# Fitting a minibinder to an actinomycete kinase-domain protein

The surface this binder covers centres on a helix bearing glutamine, arginine, histidine and glutamate. On one side, the target's N-terminus lies beside a histidine-containing loop, and on the other sits a cluster of arginines. The target is a phosphoribulokinase/uridine kinase domain-containing protein from Actinomycetes, and the sequence here may be just one domain of it.

Target: MTAGDLAGLVPTRADRFLLGIAGPPGAGKSTLAQRLCHELIRLGRSAVVAPMDGYHLRNDVLRARGALARKGEPDTFDADAFVADLRLLRETPVGEPVPWPLFDRAVDEPTEGGVVVRDERVVVVEGNYLLLADAPGWAPVRGLLDECWYLDAPRQVLTERLLDRHTAGGRTPEEARVKVMDSDLRNADLIAATRSRADRVLSATGHGYALD

Starting minibinder, 94 residues: MSKELRELLISAFEETLAIEELPEDVKADSRALLAELKASEGNEDEEYIKDLLLRAYANFDKGAMIAVEFIGDGEKAFVMLDAMKLIERWFENN

The two are predicted to dock like this:
């Protein structure tokens, strides 16, 4: 299936449709979310990405909790704020603004109001923990989404991409290996256990996507 | 592969290579694929064309993922995402 075929699976309606894209870190969720919005916009449909990454706790908060090395794990996000803003997206009429934070990779911190959802009838919410029903704060998320898709990837592919991510982010190769092995892959295993809760499971095929 | 598709992919690689923030290993592969794509003019071997397009797709996919996830600039990804769509359409028709 092409990204255009996947965009065709998103229902058209007058109020906002909240589509989740879950999956492990390194699976390519952000890229898929951008592709879907790009294709929807080409079809004349208003769409925007609303990422979970903007709900990271700030580094000074994580450091004060001794959690900086675990940045990206479920308890290193403000899950309550994320849930509150998902409710706001559902409750706010199309045309009225909903500010949404983004994550700024250059400073490694969230930025308030980095995007404003306003006229968009499709909001693509992407993040690791959208289907995580058994962690504090995350359980309400699935019920606030209209659908949630899971983007799967082999563990070896995730490992390679995550090492590349951390070295591109300024870590030494050894620091990257420690972060990947001690945190990211453990998170990937946690997230993989949520796969069966998705409405659709996707995998990349090397020239498109496949549905399970 | 049509002359039009080859020219569009050549242009997409040239724009991709202008993105300074992309890692050198990604750009080195892009340069090699660009040169191969130019040299492929007149080659009608379908299996060769399929292999070339799969390798181009993988390079654009990696570059787009880096632009979105590491650089944090989704607009820089669009040239690579559009190129991937052209390759996907080719596989639908062939």
């Amino acid at each position: 299936m092409t990204a255009g075929d996947l965009a065709g699976l998103v229902p058209t309606r007058a109020d906002r449709f909240l589509l989740g894209i879950a999956g492990p870190p390194g699976a390519g969720k952000s890229t898929l979310a951008q592709r879907l919005c790009h294709e929807l916009i080409r079809l004349g449909r208003s769409a925007v990405v609303a990422p979970m990454d903007g709900y990271h706790l700030r580094n000074d908060v994580l450091r004060a909790r001794g959690a900086l090395a675990r940045k990206g794990e479920p308890d290193t996000f403000d899950a309550d704020a994320f849930v509150a803003d998902l409710r706001l997206l559902r409750e706010t009429p199309v045309g009225e603004p909903v500010p949404w934070p983004l994550f700024d990779r250059a400073v490694d911190e969230p930025t308030e109001g980095g995007v404003v959802v306003r006229d968009e009838r499709v909001v693509v919410v992407e993040g690791n923990y959208l289907l995580l029903a058994d962690a504090p704060g995350w359980a309400p998320v699935r019920g606030l989404l209209d659908e949630c898709w899971y983007l799967d990837a082999p563990r070896q592919v995730l490992t390679e991409r995550l090492l590349d991510r951390h070295t591109a982010g300024g870590r030494t190769p050894e620091e990257a290996r420690v972060k990947v092995m001690d945190s990211d892959l453990r998170n990937a295993d946690l997230i993989a256990a949520t796969r069966s809760r998705a409405d659709r499971v996707l995998s990349a095929t090397g020239h498109g996507y496949a549905l399970d | 592969m049509s002359k039009e598709l080859r020219e569009l992919l050549i242009s997409a690689f040239e724009e991709t290579l202008a993105i300074e923030e992309l890692p050198e290993d990604v750009k080195a592969d892009s340069r090699a694929l660009l040169a191969e794509l130019k040299a492929s003019e007149g080659n009608e071997d379908e299996e060769y064309i399929k292999d070339l397009l799969l390798r181009a797709y993988a390079n654009f996919d990696k570059g787009a993922m880096i632009a979105v996830e590491f650089i944090g600039d989704g607009e820089k990804a669009f040239v690579m995402l559009d190129a991937m769509k052209l390759i996907e359409r080719w596989f639908e028709n062939n």

The binder's third and fourth helices make the contacts. Helix 4 follows the target's central helix past H38, E39 and R35 toward T2 and H207, while helix 3 stretches from that same H207 to the target's R105, R161 and R165.

Every structure and binding outcome here comes from computation, with nothing measured. Each mutant is built from, and compared with, the best design so far, called the incumbent. Mutations always refer to the binder.

1. D82W gives a far poorer predicted binder. In helix 4, the aspartate hydrogen-bonds to target H38 and forms a salt bridge with target R42. Tryptophan is much larger and has no charge to offer the arginine, either of which could matter, but the mutant cannot be placed reliably enough to tell.

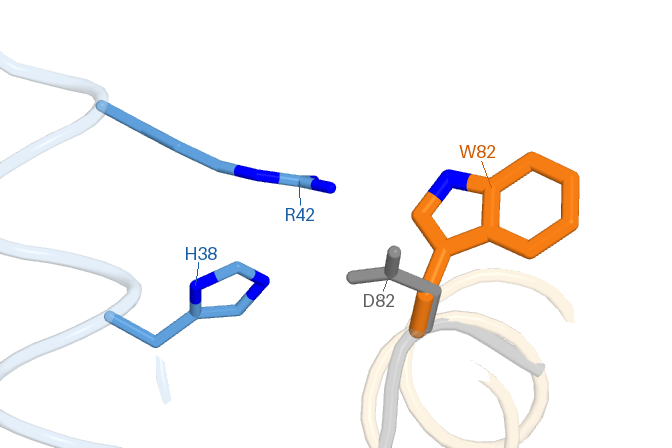
D82W laid onto the incumbent's pose, with the old side chain gray, the new one orange, and target H38 and R42 blue. Each close-up shows one of several predicted models, with close polar atoms joined by dashes; the description keeps to bonds found in a majority of the models.

2. With M84Y, the design is a much poorer predicted binder. This helix 4 methionine rests against target R35. A rigid ring may not fit where a flexible chain does, though the mutant has no dependable pose to confirm it.

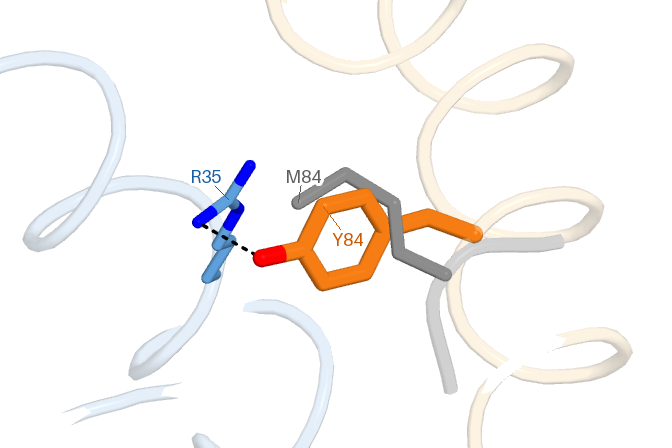
M84Y beside target R35.

3. F70K also makes a far poorer predicted binder. The phenylalanine in helix 3 lies against target R165 and A168. Where lysine would sit is uncertain, but adding positive charge near the target's arginine cluster is a plausible liability.

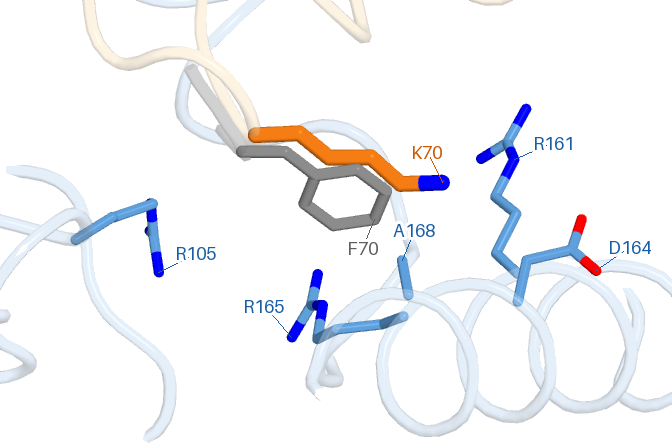
F70K with target R105, R161, D164, R165 and A168.

4. The E88L mutant is a much poorer predicted binder. From helix 4, the glutamate forms a salt bridge with target R35 and nestles against target T2, H207 and G208. Leucine cannot supply that charge pairing, which may be why no convincing complex emerges.

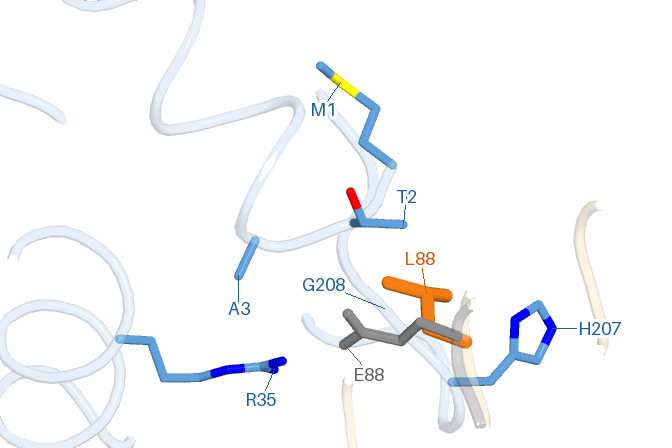
E88L laid onto the incumbent's pose, near target T2, A3, R35, H207 and G208.

5. K85S yields a far better predicted binder and becomes the incumbent. The helix 4 lysine pairs with target E39 but also sits close to the positive target R42. Serine hydrogen-bonds to both R35 and E39 of the target, and binder E88 gains a hydrogen bond to the backbone of target A3. A small, neutral side chain probably relieves repulsion and lets the helix settle, which seems worth more than the lost salt bridge.

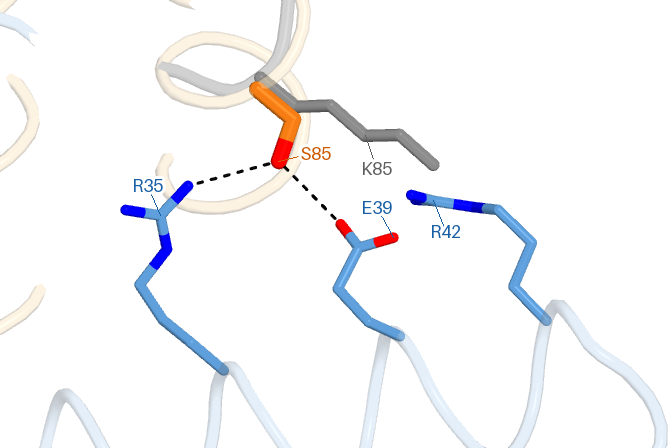
K85S among target R35, E39 and R42.

6. R89E leaves predicted binding about the same and is not kept. Either side chain at this helix 4 position only grazes target T2, which may explain why even a charge reversal matters so little.

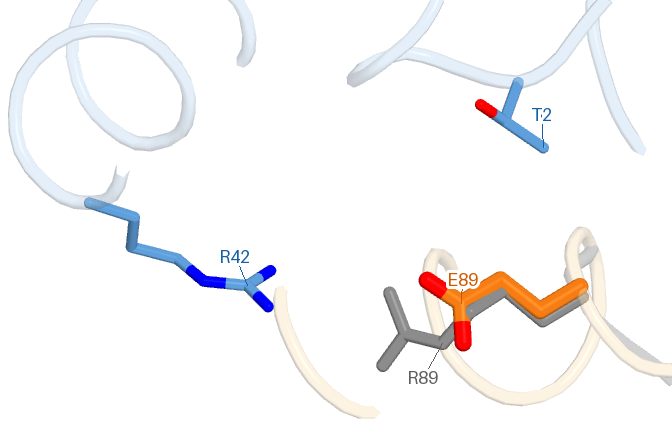
R89E with target T2 and R42.

7. E88M produces a far poorer predicted binder. Methionine merely brushes target H207, giving up the salt bridge to target R35 and the bond to target A3. Binder Y57 also loses its hold on the target's G206–G208 loop. New links appear, from binder D61 to target R35 and binder E69 to target T31, but apparently cannot compensate.

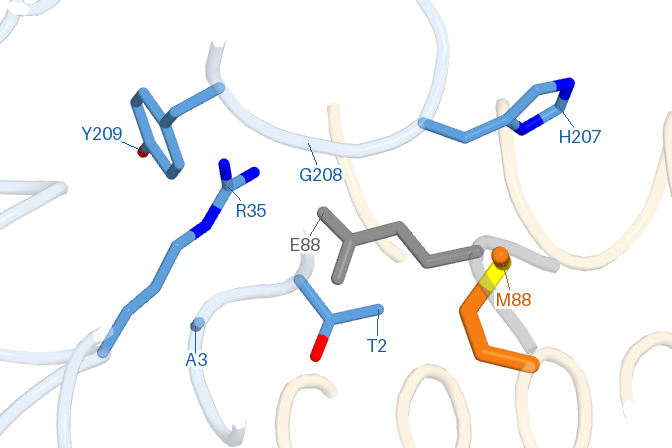
E88M with target T2, A3, R35, H207, G208 and Y209.

8. Y57F is a poorer predicted binder. The ring in helix 3 still lies on target G206 and H207, but removing its hydroxyl removes hydrogen bonds to target R35 and the backbone of target G208. That polar tip appears to add something that packing alone does not.

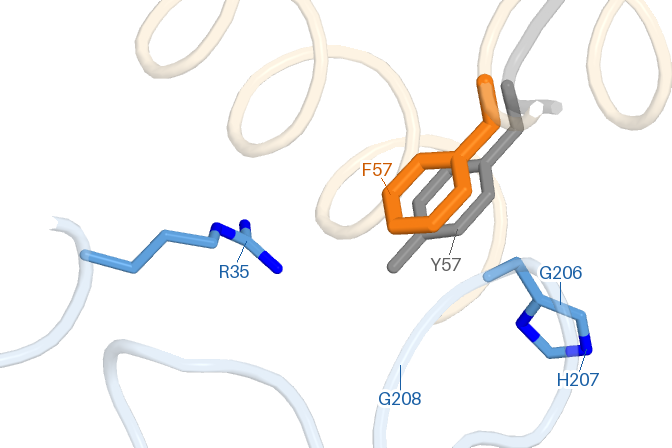
Y57F beside target R35, G206, H207 and G208.

9. After F78H, the design is about as good a predicted binder as the incumbent, which stays. The helix 4 phenylalanine leans on target H38, whereas histidine finds no lasting contact. The salt bridge from binder D82 to target R42 also disappears, so neither interaction seems essential in this background.

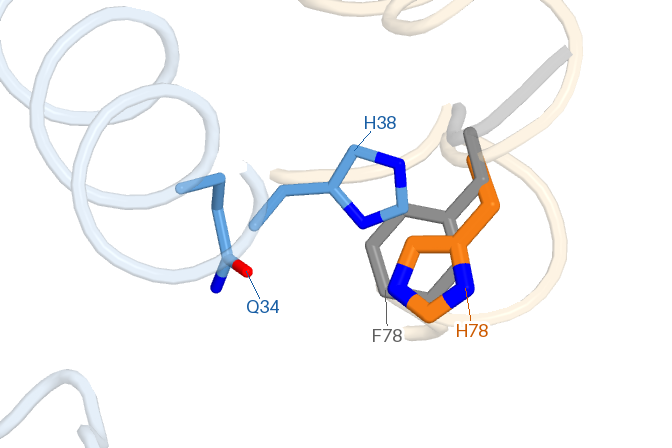
F78H near target Q34 and H38.

10. F70Y makes a comparable predicted binder and is set aside. In the incumbent, phenylalanine rests only on target A168. Tyrosine adds packing against target D164 and R165, plus hydrogen bonds to the backbones of target R161 and R165. The contacts do not explain why this brings no gain.

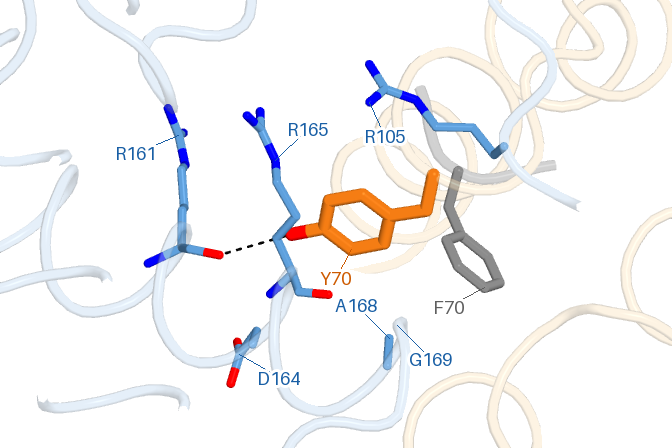
F70Y with target R105, R161, D164, R165, A168 and G169.

11. E88N results in a much poorer predicted binder. Asparagine touches target T2 and bonds to the backbone of target H207, but the links to target R35 and A3 are gone. Other contacts shift too: binder Y57 trades its backbone partner from target G208 to H207, and binder M84 leaves target R35. With leucine and methionine also faring badly, the likely requirement is glutamate's negative charge, perhaps together with its reach.

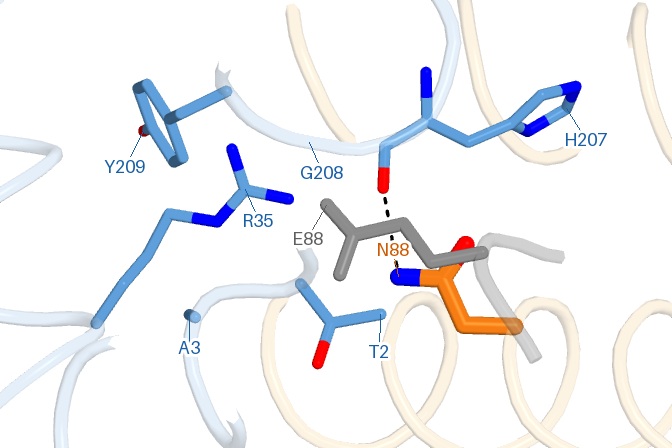
E88N with target T2, A3, R35, H207, G208 and Y209.

12. E69V changes predicted binding little, so the glutamate remains. From helix 3, it touches target S30, makes a backbone hydrogen bond with target R105 and forms a salt bridge with target R165. Valine simply packs against R105, as binder F70 now does, while binder M65 leaves target R161. The new packing may offset the losses, or this salt bridge may contribute little.

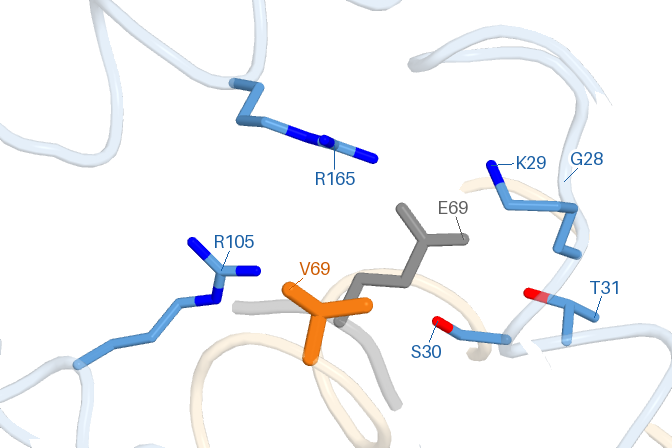
E69V near target G28, K29, S30, T31, R105 and R165.

13. The E15K mutant is neither a better nor a poorer predicted binder, and is dropped. The position lies in helix 1, where neither side chain keeps any contact with the target.

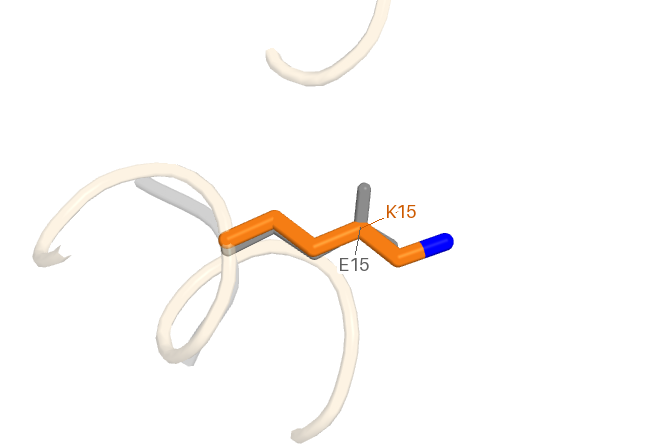
E15K, with no target residue near enough to draw.

14. Together, F70E and G74P give a better predicted binder, and both carry forward. Glutamate 70 exchanges packing on target A168 for glancing contact with target R105, R165 and A168. In helix 4, proline 74 packs against target Q34, which glycine hardly reached. Binder M65 and E69 gain contact with target G28, and binder V68 with target T31, while binder L81 loses target Q34. Negative charge may suit the arginines, and proline may stiffen the backbone, but neither mutation can be credited separately.

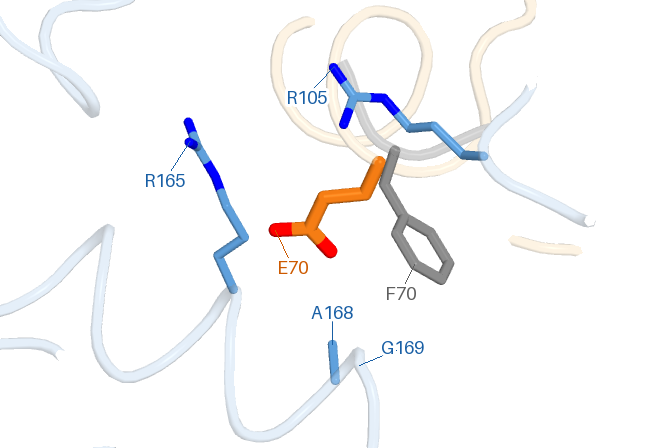
F70E with target R105, R165, A168 and G169.

15. A64V makes the design a poorer predicted binder. Alanine in helix 3 scarcely reaches target T31, while valine presses against it. Although binder L81 picks up target H38, the newly acquired contacts of binder M65, V68 and E69 all vanish. The branched side chain may be propping helix 3 away from the surface.

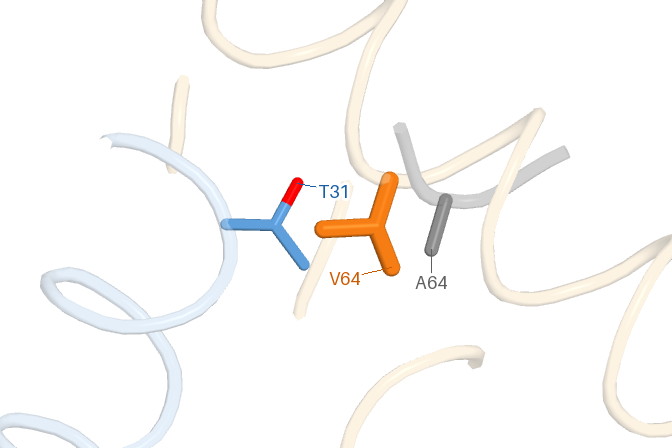
A64V beside target T31.

16. L81W is a better predicted binder and takes over as incumbent. Leucine in helix 4 lies only against target R35. Tryptophan spreads across target Q34, R35 and H38 and makes a backbone hydrogen bond with R35, while binder E92 gains a bond to the backbone of target T2. The broader coverage seems to outweigh the loss of binder Y57's bond to R35 and of the contacts from binder M65 and E69 to target G28.

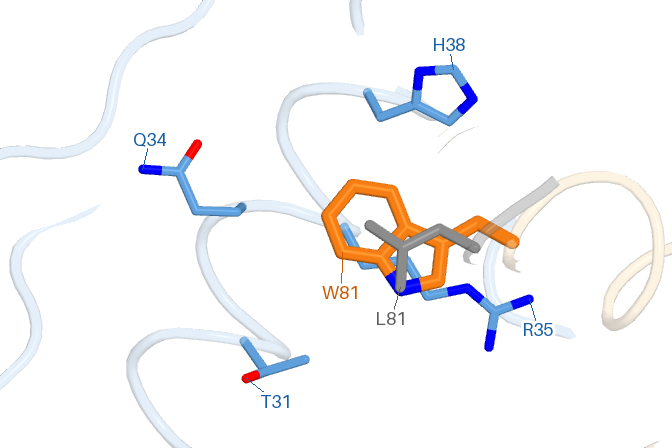
L81W with target T31, Q34, R35 and H38.

The best design overall carries F70E, G74P, L81W and K85S. It is a far better predicted binder than the start, with a confidently modelled interface.

Final design: MSKELRELLISAFEETLAIEELPEDVKADSRALLAELKASEGNEDEEYIKDLLLRAYANFDKGAMIAVEEIGDPEKAFVMWDAMSLIERWFENN

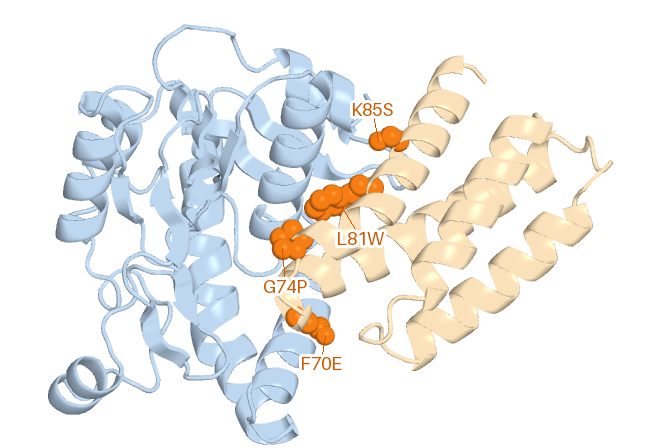
The final complex, with the target pale blue, the binder pale orange and side chains that differ from the start as orange spheres.

The predictions favor a binder organized around target R35 and its neighbours. On helix 4, that means glutamate at 88 to pair with the arginine and bond to the target's N-terminal backbone, a small hydrogen-bonding serine at 85, and a broad tryptophan at 81. Methionine at 84 and aspartate at 82 are preferred to the large aromatics tried there. On helix 3, tyrosine at 57 holds the target's H207 loop with both ring and hydroxyl, and position 64 does better small. Glutamate at 70 and proline at 74 are favored as a pair.

The predictions disfavor lysine at binder positions 70 and 85, both near target arginines, and every neutral replacement tried at 88. Binder positions 15, 69, 78 and 89 tolerate the mutations tested. Extra contacts at one position do not guarantee a better predicted binder, so each change is best judged by what happens across the whole interface.